User: How does a nanobody grip a site where greasy side chains sit among charges and exposed backbone groups? The target is DNA-directed RNA polymerase subunit Rpo5.

Target sequence: MKREILKHQLVPEHVILNESEAKRVLKELDAHPEQLPKIKTTDPVAKAIGAKRGDIVKIIRKSPTAEEFVTYRLVQD

Starting nanobody: QLQLVESGGGLVQAGGSMRLSCAASRNIVGYYMGWHRQAPGKQRELVAKIFEGGTYYADSVKGRFTISRDNTKNTVYLQMNSLKVEDTAVYYCAAVGGFNLKRYWGQGTQVTVSS

Modelled complex:
Amino acid sequence: MKREILKHQLVPEHVILNESEAKRVLKELDAHPEQLPKIKTTDPVAKAIGAKRGDIVKIIRKSPTAEEFVTYRLVQD
Amino acid sequence: QLQLVESGGGLVQAGGSMRLSCAASRNIVGYYMGWHRQAPGKQRELVAKIFEGGTYYADSVKGRFTISRDNTKNTVYLQMNSLKVEDTAVYYCAAVGGFNLKRYWGQGTQVTVSS
Repeated sequence: MKREILKHQLVPEHVILNESEAKRVLKELDAHPEQLPKIKTTDPVAKAIGAKRGDIVKIIRKSPTAEEFVTYRLVQD
Repeated sequence: QLQLVESGGGLVQAGGSMRLSCAASRNIVGYYMGWHRQAPGKQRELVAKIFEGGTYYADSVKGRFTISRDNTKNTVYLQMNSLKVEDTAVYYCAAVGGFNLKRYWGQGTQVTVSS
């Protein structure tokens, strides 16, 4: 479901990782979930995509000229 | 492709300080950056890493080492204080990022701590 906030041109794409994706990402980052930057369950984008506490969210930003950049955040209350 | 070049290593007396630099060939915004080290005969180990949300250190260096980054210079630093002989190693800069979450390594810089 797309919400108006998800369509805003300044809001990068947010994707909730499944369990296997989350484990793979944490292994590649050599990180525990608690070491990731956070996004709150009250964040408007987190609400819009249905993210829940403990989810890891992939945030995809696109450059107009070159590369996609990804970051990962842990959803917390 | 991202290239990483470390500098600042050398010989230092125990108790001394040294700052390592890691220059990236392009913009490091969005990359997970870190320092690892490998002593002779040992496996490479994580020393410090810097995420957008914070910094993290191995227990053996906590309180003595500080990682930082300057995105305007595409550079990551490792400030090493109160150096010990056991800190002797080749220090490697690492970056993880891009769409496929690829890991990149620098060539390493030798740090030798004499007693």

Advisor: It has to cover nonpolar surface while finding partners for the polar groups it buries. All structures and binding outcomes here come from computation, with nothing measured. Numbering is sequential along each chain and follows no antibody scheme.

User: Which direction does binding move with the nanobody swaps G30Y and G54V?

Advisor: Upward, by prediction, making this mutant the current lead. In CDR1, G30 only grazes target V70, whereas Y30 lies against target R61, F69 and T71. In CDR2, V54 reaches target P37, where glycine has no stable contact. Both swaps add packing surface, so either could be responsible.

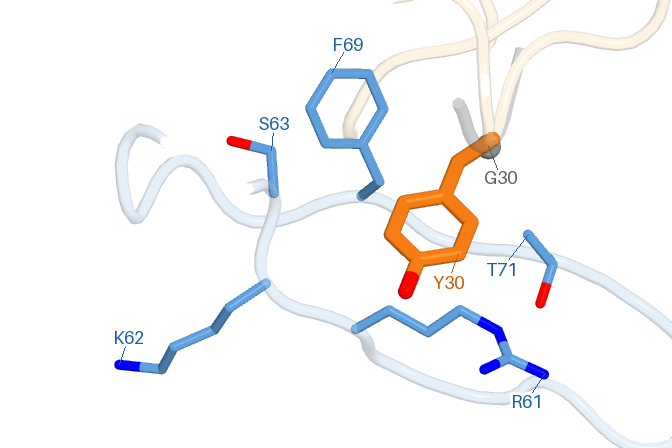
G30Y near target R61, F69 and T71, with the old side chain gray, the new one orange and target residues blue. Dashes in these pictures mark polar contacts in a single prediction; the discussion ignores those that don't recur across predictions.

User: Do F51Y and R103E leave affinity intact?

Advisor: No, predicted affinity drops. Y51 keeps the contact with target P37 and adds target T71 and a hydrogen bond to the target Y72 backbone, but binder Y32 loses its own bond to that backbone. In CDR3, E103 gives up arginine's light contacts with target E28, L29 and D30. Repulsion from those acids may contribute.

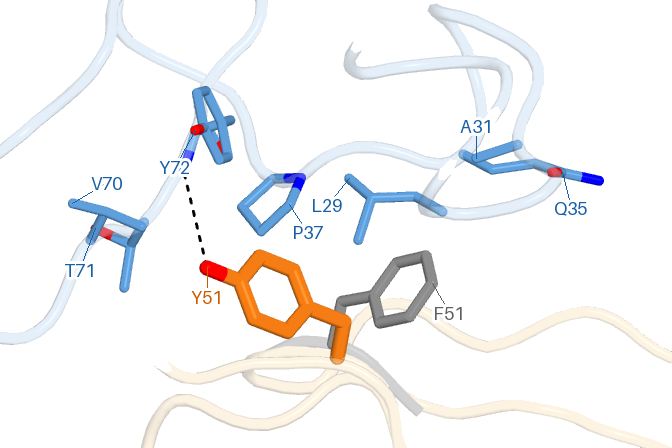
F51Y beside target P37, T71 and Y72.

User: Where does the F51L, Y56F mutant land relative to the current lead?

Advisor: On par in the predictions, so neither swap is kept. L51 still meets target P37, and F56 still rests on target Q35. In this background, the ring at 51 and the hydroxyl at 56 both seem dispensable.

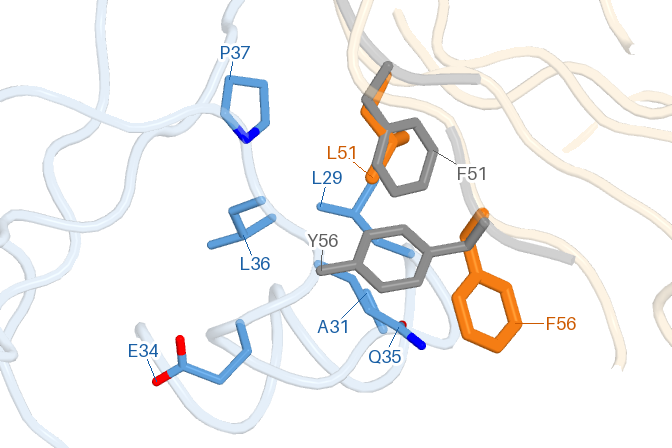
F51L and Y56F with target Q35, L36 and P37.

User: Which way does binding go with Y30G and V54P?

Advisor: Downward, as modelled. Proline preserves valine's contact with target P37, but glycine trades the tyrosine's packing on target R61, F69 and T71 for a faint touch on V70 and T71. Binder F99 and L101 also lose packing, suggesting that the loosening extends into CDR3.

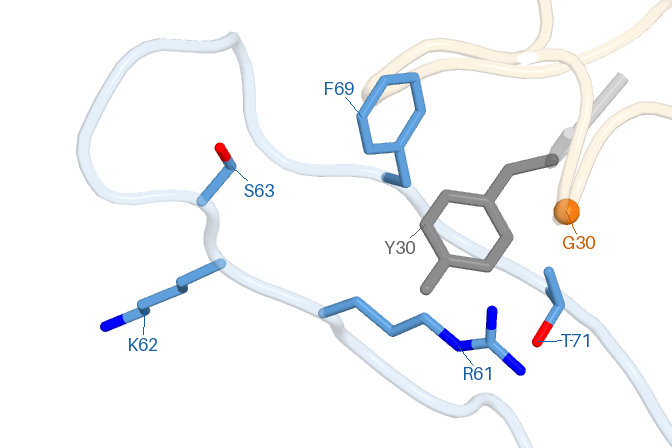
Y30G near target R61, F69 and T71.

User: Does affinity survive Y32D and M33L?

Advisor: No, computed affinity falls sharply. Y32 lies against target L29 and hydrogen-bonds to the target Y72 backbone, while M33 has no consistent target contact. Putting a carboxylate beside leucine could be costly, but the mutant cannot be placed reliably on the target, so its contacts are unknown.

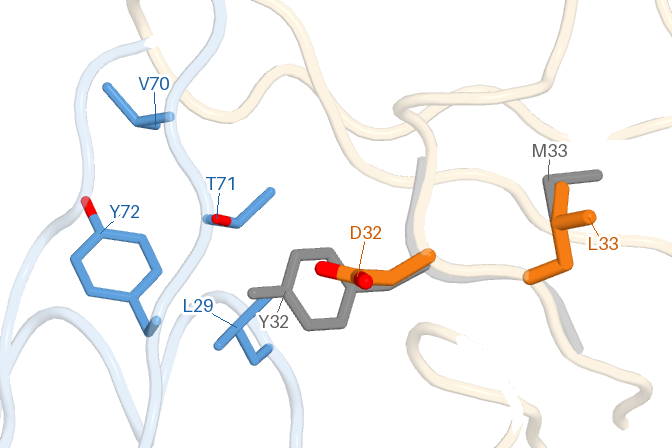
Y32D and M33L with target L29 and Y72.

User: Where do G98W and F99N place the binder?

Advisor: Below the current lead, by prediction. W98 presses on target V70 and T71, where glycine makes only glancing contact nearby. N99 retains target V70 and hydrogen-bonds to the target E68 backbone. However, binder R26 loses its salt bridge to target E67, and binder Y30 loses target R61 and T71. The bulkier CDR3 may be displacing CDR1.

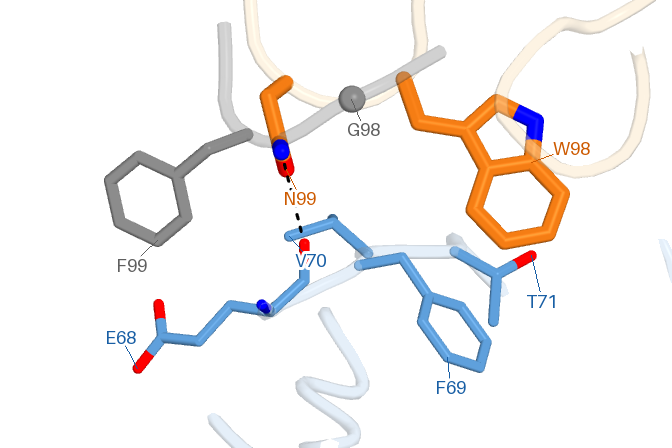
G98W and F99N along target E68, F69, V70 and T71.

User: Which direction does binding move with Y31F and F51L?

Advisor: Nowhere; predicted binding stays flat, and the lead is unchanged. F31 meets target F69 as the tyrosine does, and L51 again holds target P37. Both swaps preserve nonpolar contact, which may be all these positions need here.

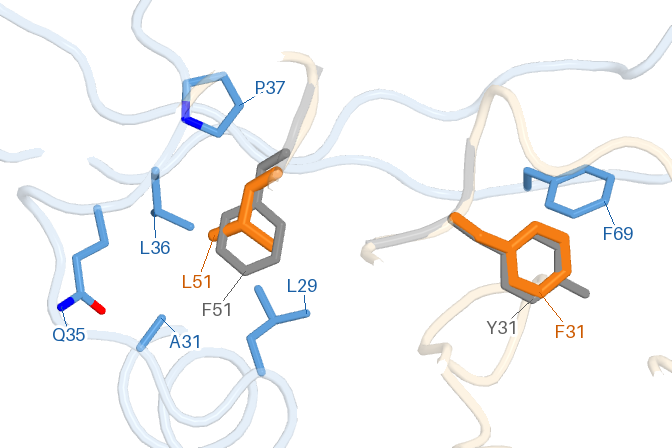
Y31F and F51L with target F69 and P37.

User: Do Y31L and F51Y leave affinity intact?

Advisor: No, it is expected to drop. L31 loses the contact with target F69, and binder L101 leaves target V70, although Y51 adds target T71 to P37. Leucine may be a poor substitute for the ring at 31, but both mutants carrying Y51 fall behind, so the blame is unresolved.

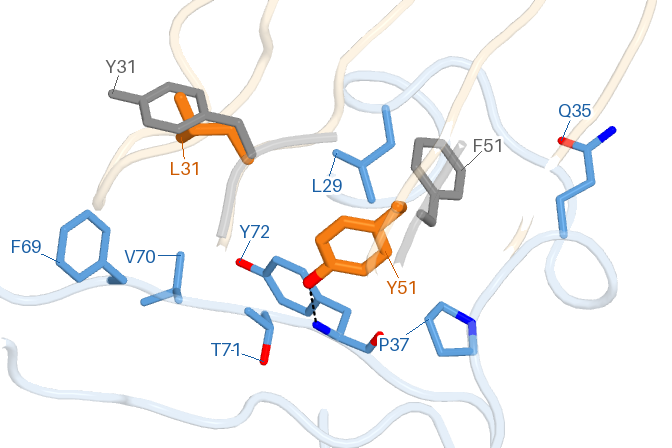
Y31L and F51Y with target P37, F69 and T71.

User: Where does the V29E, Y32N mutant land?

Advisor: Above the current lead in the predictions, and both swaps carry forward. Binder position 29 has no lasting target contact before or after. N32 hydrogen-bonds to the target L29 backbone, replacing tyrosine's packing on that residue and its bond to target Y72. Binder F51 now reaches target L29 and L36, and binder E52 bonds to target T71.

The smaller residue may let CDR2 settle differently, though neither swap is tested alone. There are losses too: binder Y31, V54 and L101 part from target F69, P37 and V70, respectively.

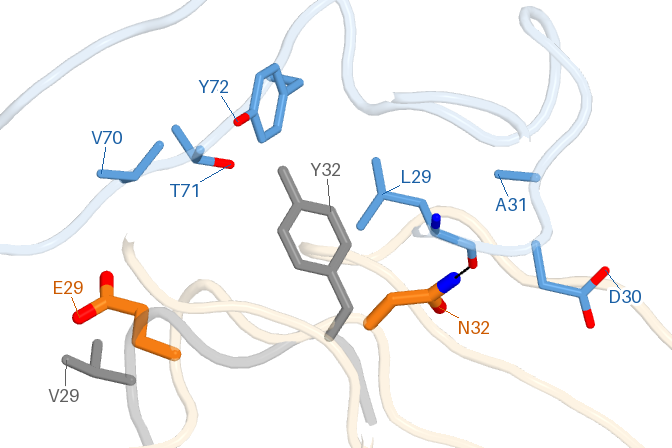
V29E and Y32N with target L29, T71 and Y72.

User: Which way does binding go with E52V and Y56H?

Advisor: Steeply downward, as computed. Valine retains glutamate's packing on target P37 but cannot form its hydrogen bond to target T71 or its salt bridge to target R73. H56 also lets go of target Q35, so CDR2 loses contacts in two places.

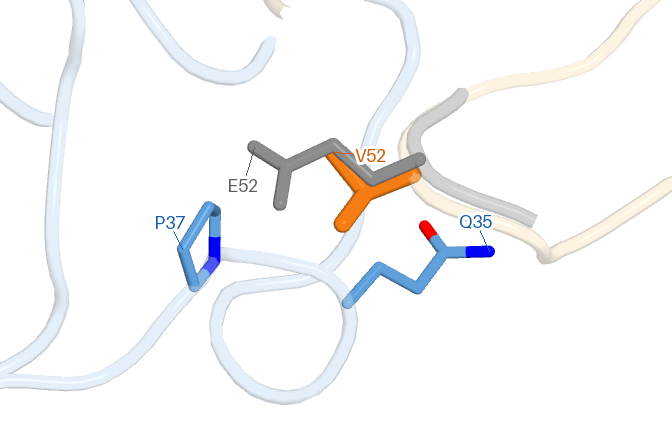
E52V near target Q35 and P37, with the old binder overlaid on the new pose.

User: Does affinity hold with F51K and R103I?

Advisor: No, predicted affinity plunges. In the lead, F51 nestles among target L29, L36 and P37, and R103 forms a salt bridge with target D30. The swaps put a charge at a greasy patch and remove one beside an acid. Either could hurt, but no trustworthy model of this complex emerges to show how.

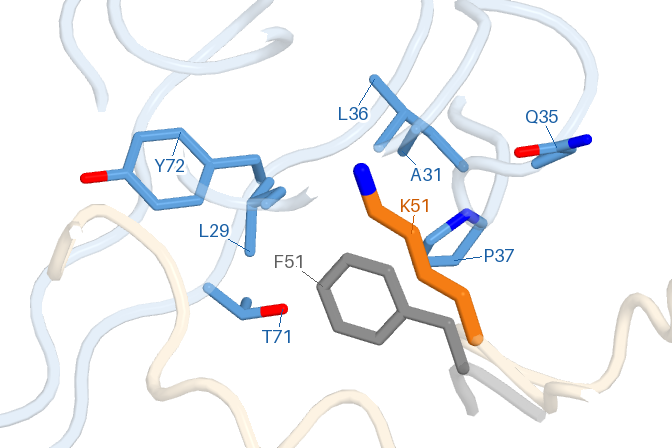
F51K among target L29, L36 and P37, with the mutant overlaid on the earlier design's pose.

User: How does the F99E, N100S mutant rank against the current lead?

Advisor: Above it, by prediction, so it takes over. F99 rests on target V70, whereas E99 forms a salt bridge with target K58. Neither residue at binder position 100 steadily engages the target. The new charge pair is the likelier explanation, although the swaps are not separated.

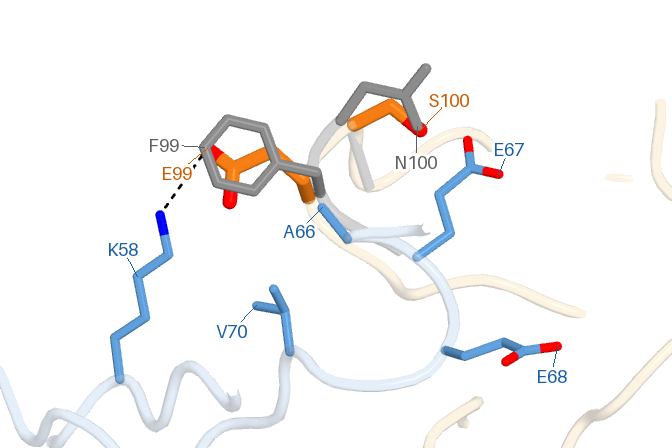
F99E and N100S near target K58 and V70.

User: Which direction does binding move with R26H and E52F?

Advisor: Far downward in the model. R26 has no regular partner in this lead, and H26 merely brushes target E67. F52 keeps target P37 but loses the polar links to T71 and R73. Binder K49 and F51 exchange some contacts for others. As with valine, nonpolar packing seems unable to replace the carboxylate.

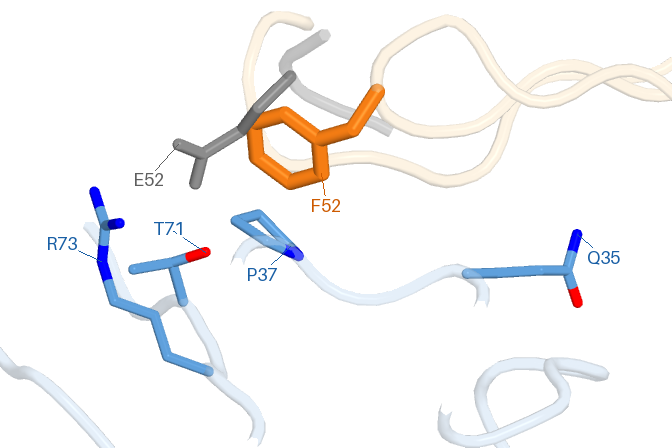
E52F beside target P37, T71 and R73.

User: Do Y30G and E99D leave affinity intact?

Advisor: Yes, predicted affinity is about the same, and the lead stays. D99 preserves the salt bridge to target K58. G30 gives up firm contact with target F69 and T71, and binder E52 loses its bond to T71, but binder E29 now leans on target F69, perhaps compensating.

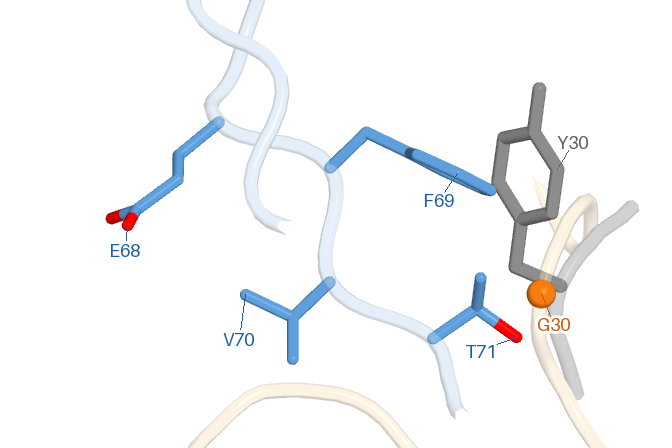
Y30G beside target F69, V70 and T71.

User: Where does the F51L, E52D mutant land?

Advisor: Far below the current lead, as modelled. L51 holds target P37 but loses L29 and L36. D52 keeps the bridge to target R73 but misses T71. Aspartate may be too short, yet the previous mutant loses that hydrogen bond without harm. Leucine, tolerated earlier, may also cost more now that F51 has more partners.

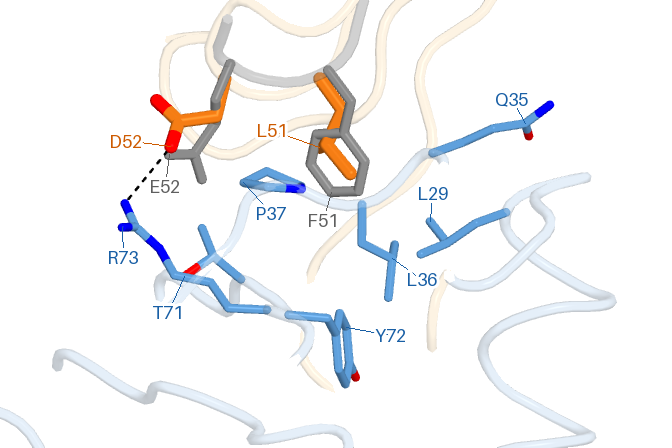
F51L and E52D with target L29, L36, P37, T71 and R73.

User: Which way does binding go with R26N and E52Q?

Advisor: Downward, by prediction. Binder position 26 has no stable contact either way. Q52 roughly matches glutamate in size and still touches target P37, but loses the interactions with target T71 and R73. That suggests the charge matters as well as the shape.

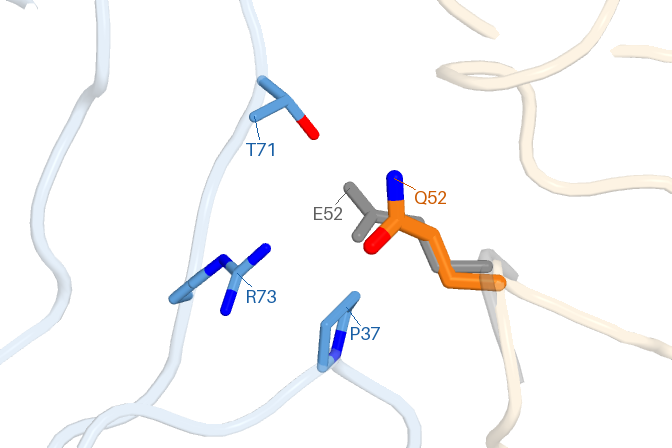
E52Q near target P37, T71 and R73.

User: Which design ranks highest overall?

Advisor: The one carrying V29E, G30Y, Y32N, G54V, F99E and N100S. Its predicted binding is far better than the start's, with moderate confidence in the modelled interface.

Its sequence: QLQLVESGGGLVQAGGSMRLSCAASRNIEYYNMGWHRQAPGKQRELVAKIFEGVTYYADSVKGRFTISRDNTKNTVYLQMNSLKVEDTAVYYCAAVGGESLKRYWGQGTQVTVSS

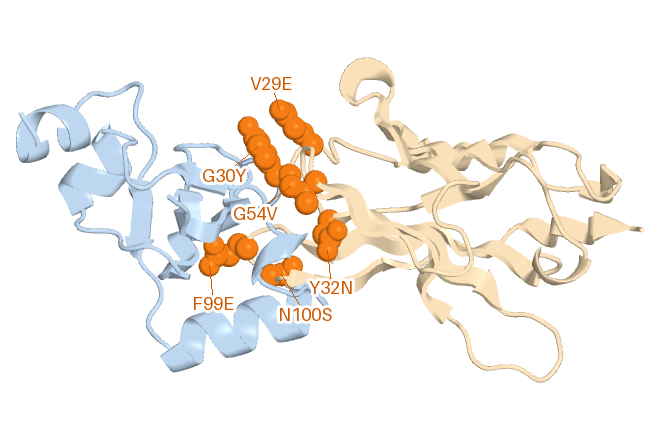
The final complex, with the target pale blue, the binder pale orange and side chains that differ from the start as orange spheres.

User: What does this target want from a binder?

Advisor: The predictions favor a nonpolar center bordered by matched charges. Binder F51 covers target L29, L36 and P37, while binder E52 pairs with target R73. Every mutant replacing that glutamate falls behind, though each carries a second swap. An acid at binder 99, either glutamate or aspartate, suits target K58, and binder R103 complements target D30.

Around these, the best design has a small, neutral hydrogen bonder at 32, with V54 and Y56 against target Q35. Binder Y30 covers target F69 and T71 but appears dispensable in one background. Binder V96 and L101 add packing around target L29, and binder K49 bonds to target Q35 and the D30 backbone, although no swap tests those three.

The predictions argue against lysine or tyrosine at binder 51, aspartate at 32, an acid at 103 and tryptophan at 98. Each warning comes from a paired swap, and a substitution tolerated in one lead may not be tolerated once its neighbors change.